The binder covers a largely hydrophobic surface of its target, AmmeMemoRadiSam system protein B from the PVC group, taking in one side of a helix, a stretch of sheet and the loops nearby. It is a minibinder of 94 residues.

Target sequence: MPGSTVAACPELTDLLCLHMRSLQRDSAAHEMEHGIEVLLPLIHRLSPETRVTGIVIGQADLEQCAQLAEGLAAALREYNRPVLLLISSDMNHFATDTENRRLDAMALERFDALDPDGLYRVCRQNRISMCGLLPAVIVFKTLQQLKQLDRCVPVGYGTSADVSGQTDRVVGYAGRLLC

Starting binder sequence: SLIRALVAQLEEEGVLVEIEVDEDEDEDDDEPKVTIPAAILVDSLDTLRAAFPLMVKLAGAFLAEYDPSEVSSSIGAAITPNGRVLLTLTLRTN

Predicted structure:
Amino acid sequence: MPGSTVAACPELTDLLCLHMRSLQRDSAAHEMEHGIEVLLPLIHRLSPETRVTGIVIGQADLEQCAQLAEGLAAALREYNRPVLLLISSDMNHFATDTENRRLDAMALERFDALDPDGLYRVCRQNRISMCGLLPAVIVFKTLQQLKQLDRCVPVGYGTSADVSGQTDRVVGYAGRLLC
Amino acid sequence: SLIRALVAQLEEEGVLVEIEVDEDEDEDDDEPKVTIPAAILVDSLDTLRAAFPLMVKLAGAFLAEYDPSEVSSSIGAAITPNGRVLLTLTLRTN
């Protein structure tokens, strides 16, 4: 659309790069930028004032997640404007509907208990392929350092089988709000 | 198709949906690449809880038409400057 823009937030991006020096750029970051680009026209039509900054987390153990959370907390303190941290995640992939719901429930139990270490361990020990695991752990720890985590509010859960009727290989989807 | 019927239904519920098809992908037996961005703006927990199943519904329809192992999906949310919630979904064939 000619003349239409959704503004990036370069000030927050600069602070994130400064304080989170262990962030890695990789080829997956390029693909994530494309996924955001297809959303920009819709975001402009719905909320023209919205600015977007994206962060991609590749691989990290719990100690690295804690270090990233320390950096993110420092960046947010310096930015000193309201920020809500939201996590985009598919839950487990490619189990049967029954097994997927069981595995996802195990992960969500730790999530709803505000237990980032437990969430990490449950996913690794049970091979739960939650795409947003590392971002979730980092966001939890960031909010805990800032003393800004009070509760987790469930939004919803479902699998692809809820509509398709195909139960052999599903994807789970979960929504939670941290406040 | 199931996707197009559902898109019409979702648009009546306020979901913006676009279907993008990359027609000149490959001359082999590969199907064209399809990307479906979707978004909705909501302003309360009740409306967020009503909107979330709509995104799952669209994702389920996409996975019914394309092999789940050959697609990717991403659901996300953000707060707008005026305090509303932007719920997003991107569906892509790999």

At the start, the binder's first two strands lie against target V38, L42, R45 and L46, while its second helix crosses the target's sheet around V155 and Y173. All structures and outcomes here are computed, not measured. Each mutant is made from the baseline, the best design so far, and compared with it.

## Mutant 1

Does the binder with L to Y at position 16 hold the target more tightly than the baseline?

Result: No; predicted binding is weaker. In the first strand, leucine touches target L42, R45 and L46. Tyrosine loses L46, as does binder L41, suggesting that the larger ring fits this helix less well.

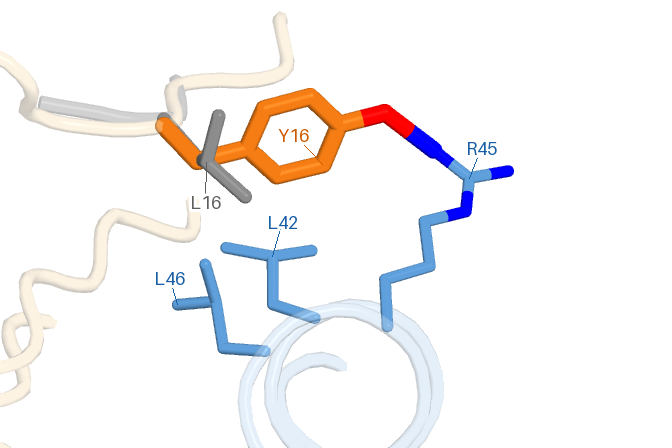
L to Y at position 16, with the old side chain gray, the new one orange, and target L42, R45 and L46 blue. Only one of the repeated predictions is pictured each time, with dashes for its possible hydrogen bonds; the text goes by what most predictions agree on, which may be fewer bonds.

## Mutant 2

Would R to M at position 49 be considered an affinity-maturing substitution?

Result: No, it erodes predicted affinity. This second-helix arginine rests against target V155 and hydrogen-bonds to the backbone of target P154. Methionine's side chain cannot donate that bond, which may be why the mutant has no reliable placement.

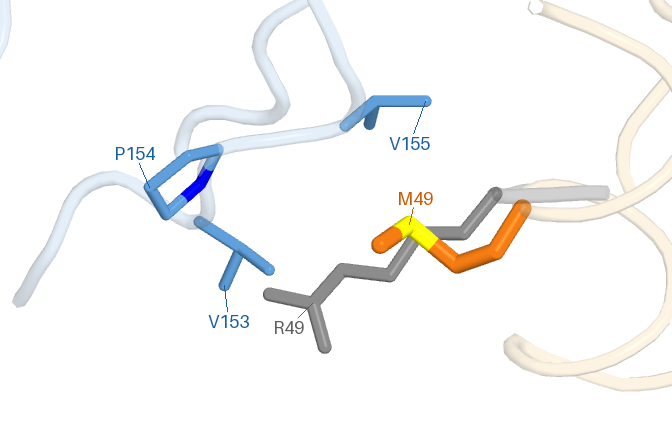
R to M at position 49, beside target V153, P154 and V155.

## Mutant 3

Does the mutant with L to I at position 41 lose affinity for the target?

Result: Yes, it is predicted to lose affinity. Leucine meets target L46 from the second strand. Isoleucine branches closer to the backbone and may fit differently, but the modelled complex is too uncertain to show how.

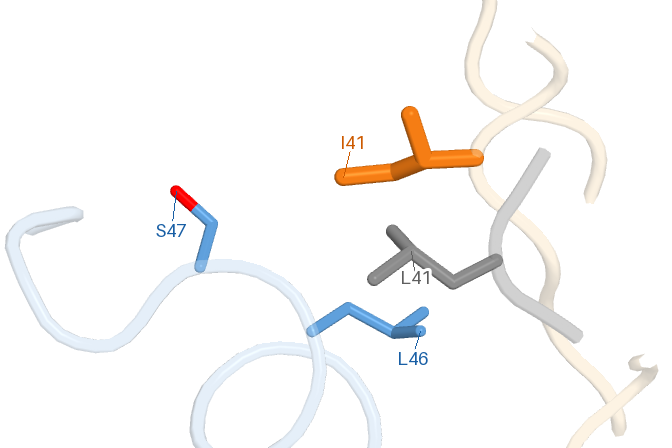
L to I at position 41, near target L46 and S47.

## Mutant 4

Does combining S to G at position 73 with I to M at position 75 outperform the baseline at binding?

Result: No, it is predicted to underperform. Both original residues contact target Y173 from the third strand, and the serine hydrogen-bonds to target D90 and Y173. The mutant's position on the target is unresolved. Losing the hydroxyl could matter, though neither substitution is tested alone.

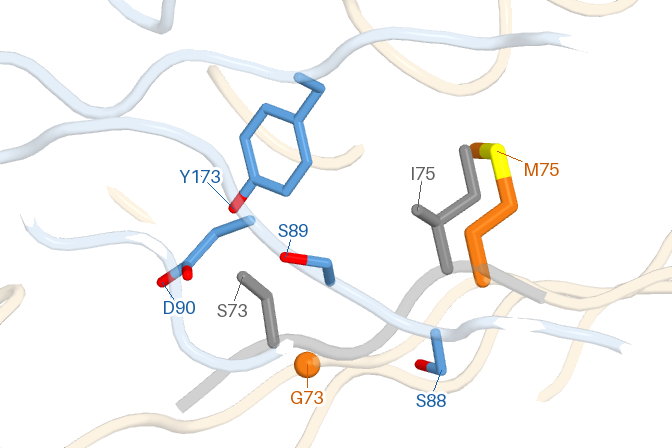
S to G at position 73 and I to M at position 75, with target S88, S89, D90 and Y173.

## Mutant 5

With P to A at position 37, does the binder bind more tightly than the baseline?

Result: Yes, predicted binding is far tighter, and this becomes the baseline. Proline touches target V38 and L42, whereas alanine keeps only V38. Elsewhere, binder L2, V56 and S74 gain contacts with target V163, T159 and S89 respectively, while some others lapse. Proline often distorts strands, so replacing it in the second strand may let the whole binder settle better.

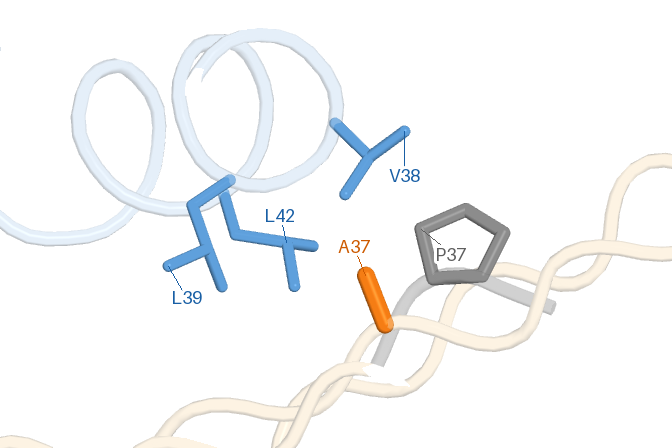
P to A at position 37, facing target V38, L39 and L42.

## Mutant 6

Would A to M at position 37 count as affinity maturation?

Result: No, it sharply erodes predicted affinity. Alanine sits against target V38, but with methionine no dependable arrangement emerges. The site probably has little room for a long side chain.

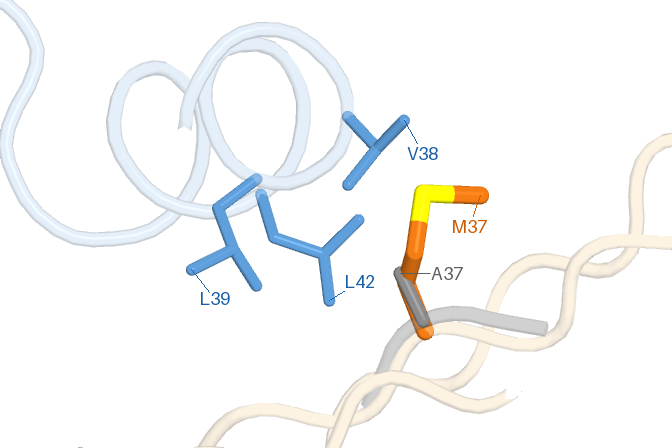
A to M at position 37, facing target V38, L39 and L42.

## Mutant 7

Does V to I at position 56 cost the binder affinity?

Result: Yes, the predicted loss is large. From the second helix, valine contacts target G158, T159 and Y173. Isoleucine gives up T159, and binder F52 parts from target Y173. One extra carbon seems enough to disturb a close fit.

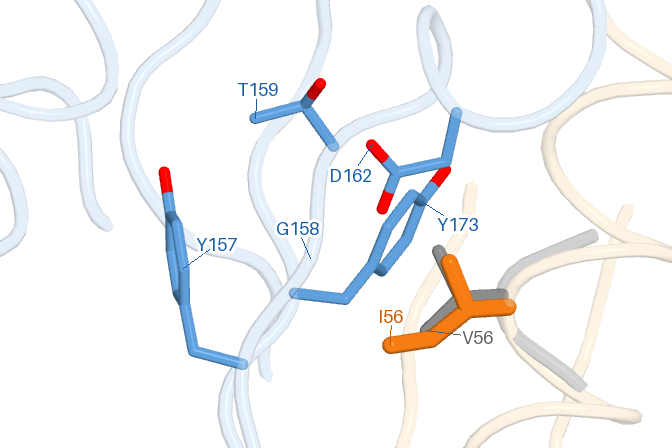
V to I at position 56, among target G158, T159 and Y173.

## Mutant 8

Does the mutant with L to F at position 2 and A to I at position 77 outperform the baseline?

Result: No, its predicted binding falls far short. Position 2 still touches target V163, and isoleucine adds target V155 and L177 to alanine's contact with G175. However, binder V56, I79 and P81 lose target T159, C179 and P82 respectively. Added bulk at either site may displace existing packing.

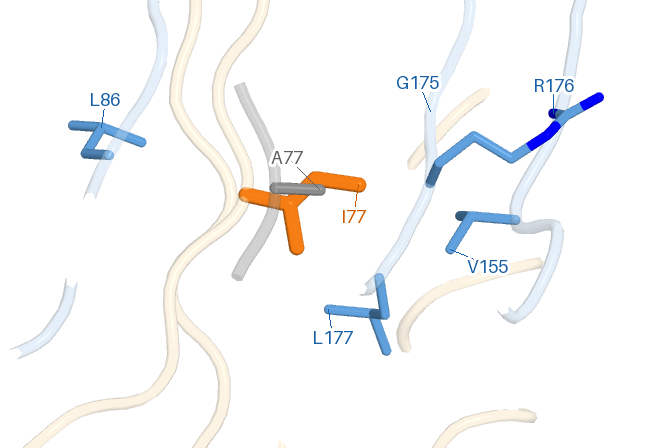
A to I at position 77, with target V155, G175 and L177.

## Mutant 9

Do L to M at position 16 and A to M at position 61 together tighten binding?

Result: No; computed binding is much weaker. The leucine lies against target R45 and L46, and the second-helix alanine only grazes target V163. The mutant cannot be placed with confidence, so contacts do not reveal which methionine is responsible.

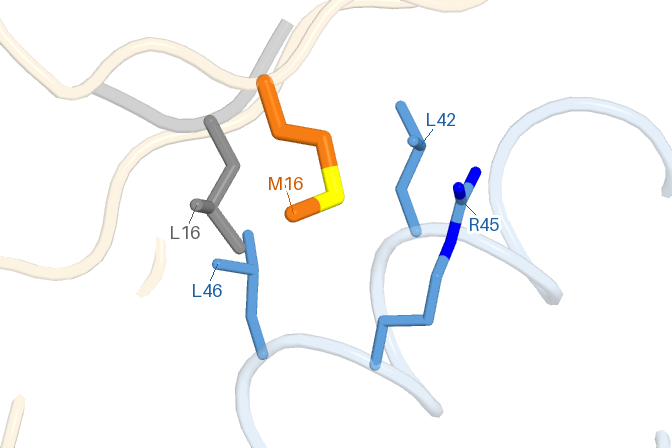
L to M at position 16, beside target L42, R45 and L46.

## Mutant 10

Would L to R at position 16 with S to D at position 72 be considered affinity-maturing?

Result: Yes, the pair matures predicted affinity and joins the baseline. Arginine keeps target L46 but loses R45. Aspartate brushes target H34, where serine has no steady partner. Binder L2 and F52 also lose target V163 and Y173 respectively, so the contacts do not readily explain the gain.

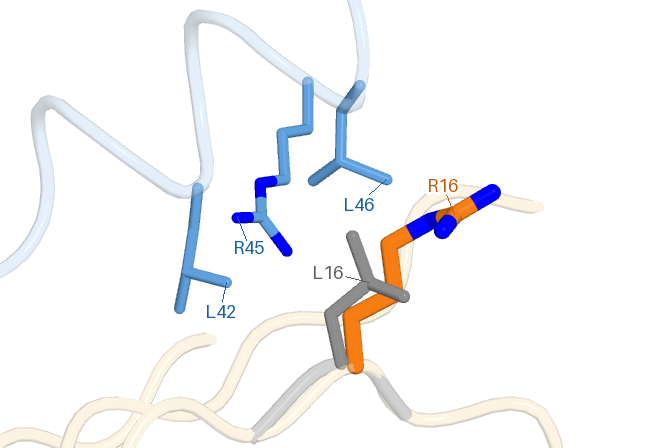
L to R at position 16, beside target L42, R45 and L46.

## Mutant 11

Does the mutant with A to K at position 37 and R to V at position 92 lose affinity?

Result: Yes, predicted affinity drops steeply. The alanine contacts target V38 and the fourth-strand arginine contacts target H34, while the mutant finds no convincing fit. Crowding by lysine would agree with the methionine result at position 37, but the valine may contribute too.

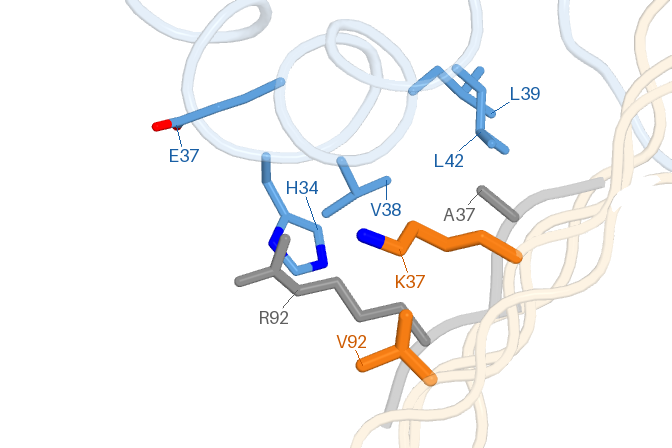
A to K at position 37 and R to V at position 92, near target H34, V38 and L42.

## Mutant 12

Does pairing G to S at position 60 with G to M at position 76 outperform the baseline?

Result: No, it is predicted to underperform badly. Binder G60 skims target S160, V163 and S164, and binder G76 skims target L86, I87 and S88. Either spot may lack space for a side chain, although the mutant's geometry is too uncertain to confirm this.

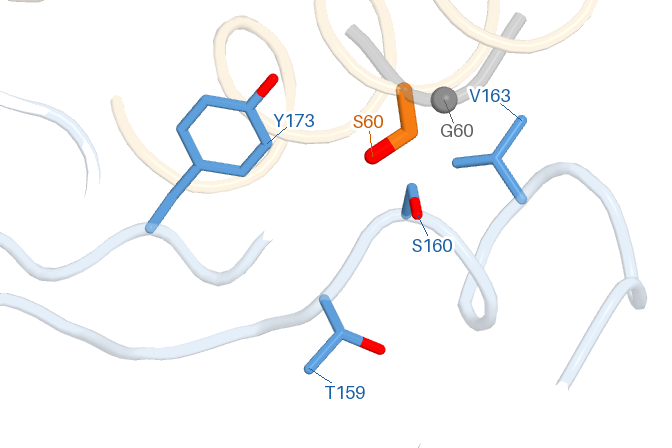
G to S at position 60, near target T159, S160, V163 and Y173.

## Mutant 13

Is binding tighter with E to G at position 18 and K to E at position 57?

Result: No; it is predicted to be far weaker. Glycine removes a salt bridge to target R45 and most of the contact with target L42, and binder R16 now lies near the like-charged R45. Position 57 keeps target V163. A poorer charge balance is plausible, but the substitutions are not separated.

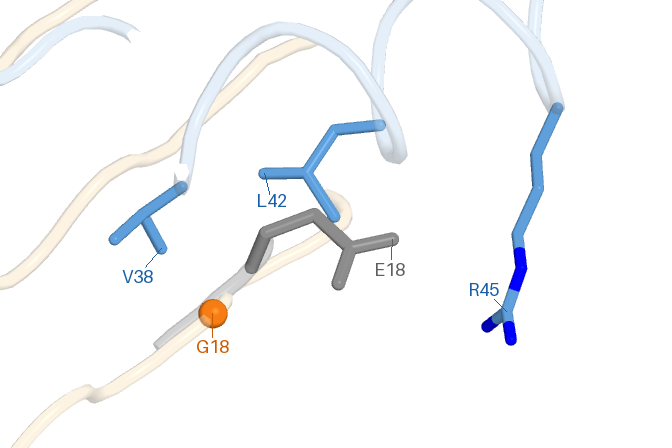
E to G at position 18, with target V38, L42 and R45.

## Mutant 14

Would R to L at position 16 with V to Y at position 85 mature affinity?

Result: Yes, predicted affinity improves, and both are carried forward. The restored leucine regains target R45 alongside L46. In the fourth strand, tyrosine settles against target L177, which valine hardly reaches, and binder L48 gains that contact too. Fuller packing at either site could explain the improvement.

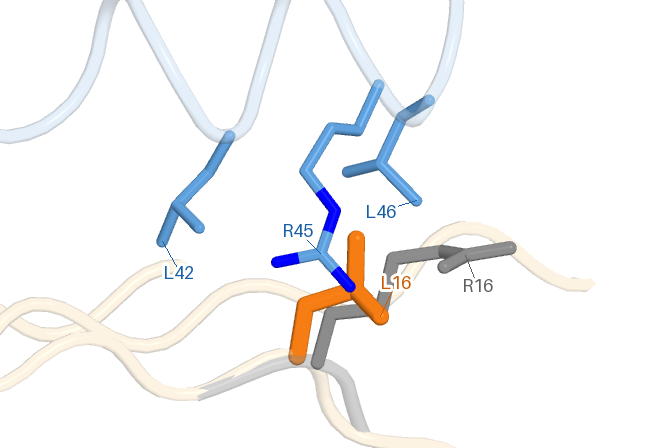
R to L at position 16, beside target L42, R45 and L46.

## Mutant 15

Is affinity lost with I to L at position 75 and A to K at position 78?

Result: Yes, much of the predicted affinity is lost. Leucine preserves the backbone hydrogen bond with target S89 and the contact with target Y173. Lysine keeps target L84 and adds packing and a hydrogen bond at target L85, while binder L86 loses target L86. These shifts hardly explain so large a drop, though placing a charge among leucines may be costly.

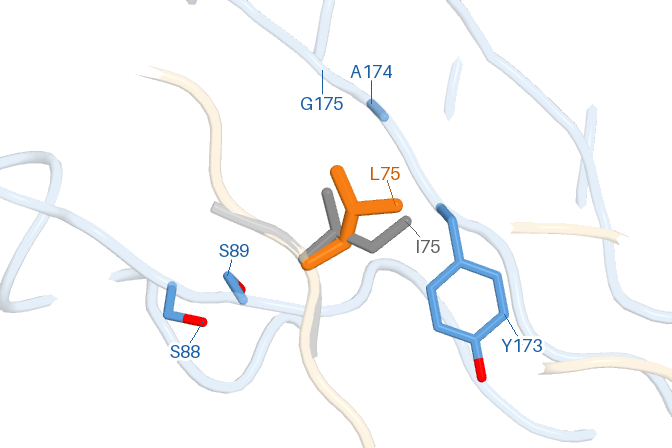
I to L at position 75, with target S88, S89 and Y173.

## Mutant 16

Does the mutant with E to D at position 18 and S to T at position 73 outperform the baseline?

Result: No, they are predicted to perform alike, and the baseline stays. Aspartate keeps target L42 and adds a salt bridge with target R45. Threonine keeps target Y173 and adds a hydrogen bond to target D90. The new polar bonds may only repay the cost of shedding water.

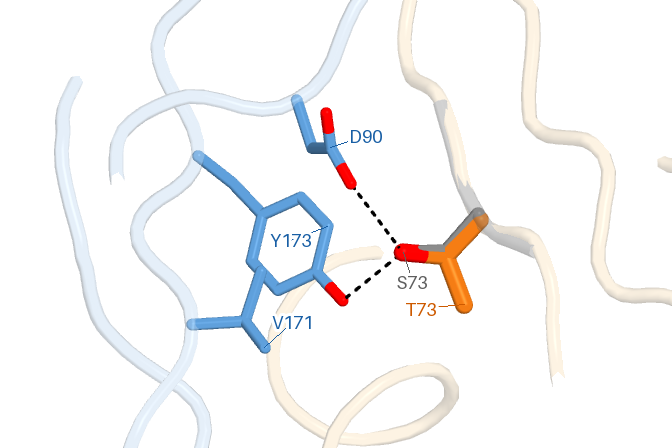
S to T at position 73, near target D90, V171 and Y173.

## Mutant 17

Does the binder with F to Q at position 52 and G to L at position 60 bind more tightly?

Result: No; modelled binding is much weaker. Phenylalanine spans target V155, G156, Y157, A174 and G175, whereas glutamine retains only V155 and G156. Leucine presses on target T159, S160, V163 and Y173, but binder V56 loses T159. Lost aromatic packing, crowding of the second helix, or both may be responsible.

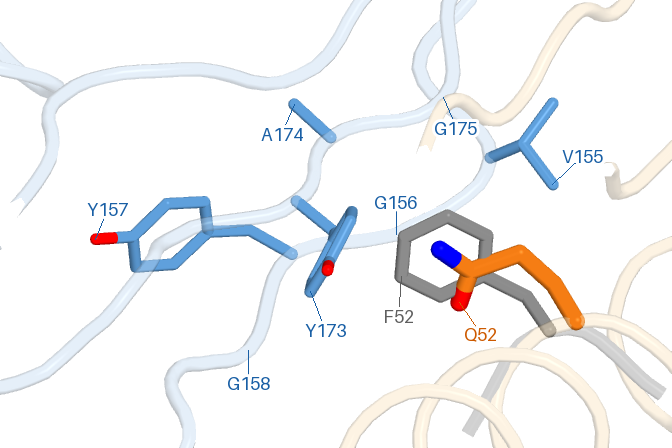
F to Q at position 52, over target V155, G156, Y157, A174 and G175.

## The resulting design

Mutant 14 is the best overall, with predicted binding far stronger than at the start. It carries P to A at position 37, S to D at position 72 and V to Y at position 85. Only the first is tested alone.

Final binder sequence: SLIRALVAQLEEEGVLVEIEVDEDEDEDDDEPKVTIAAAILVDSLDTLRAAFPLMVKLAGAFLAEYDPSEVDSSIGAAITPNGRYLLTLTLRTN

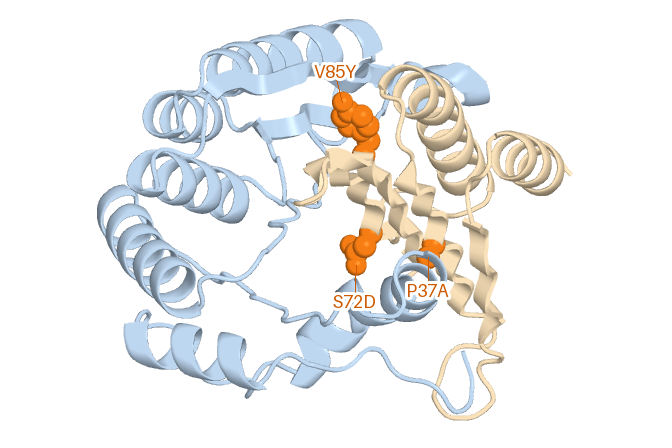
The whole final complex, with the target pale blue, the binder pale orange and side chains that differ from the start as orange spheres.

## What this target wants

Against the target's helix, the predictions favor a small alanine at binder position 37 and leucine at 41. Leucine at 16 does better than tyrosine, although arginine also appears in an improved pair.

Over the target's sheet, they favor keeping binder R49 for its hydrogen bond, aromatic F52 for broad packing and compact V56. Binder S73 and I75 engage target Y173, and the backbone of I75 bonds to target S89. A small hydroxyl side chain suits binder position 73, and an acidic one suits 18. Binder D72 and Y85 each accompany a predicted gain, without individual credit.

The predictions disfavor proline or long side chains at binder position 37 and isoleucine at 41 or 56. Paired substitutions also caution, less directly, against enlarging binder G60, G76, A77 or A78. On this surface, extra contacts seem to help little when they disturb the packing already in place.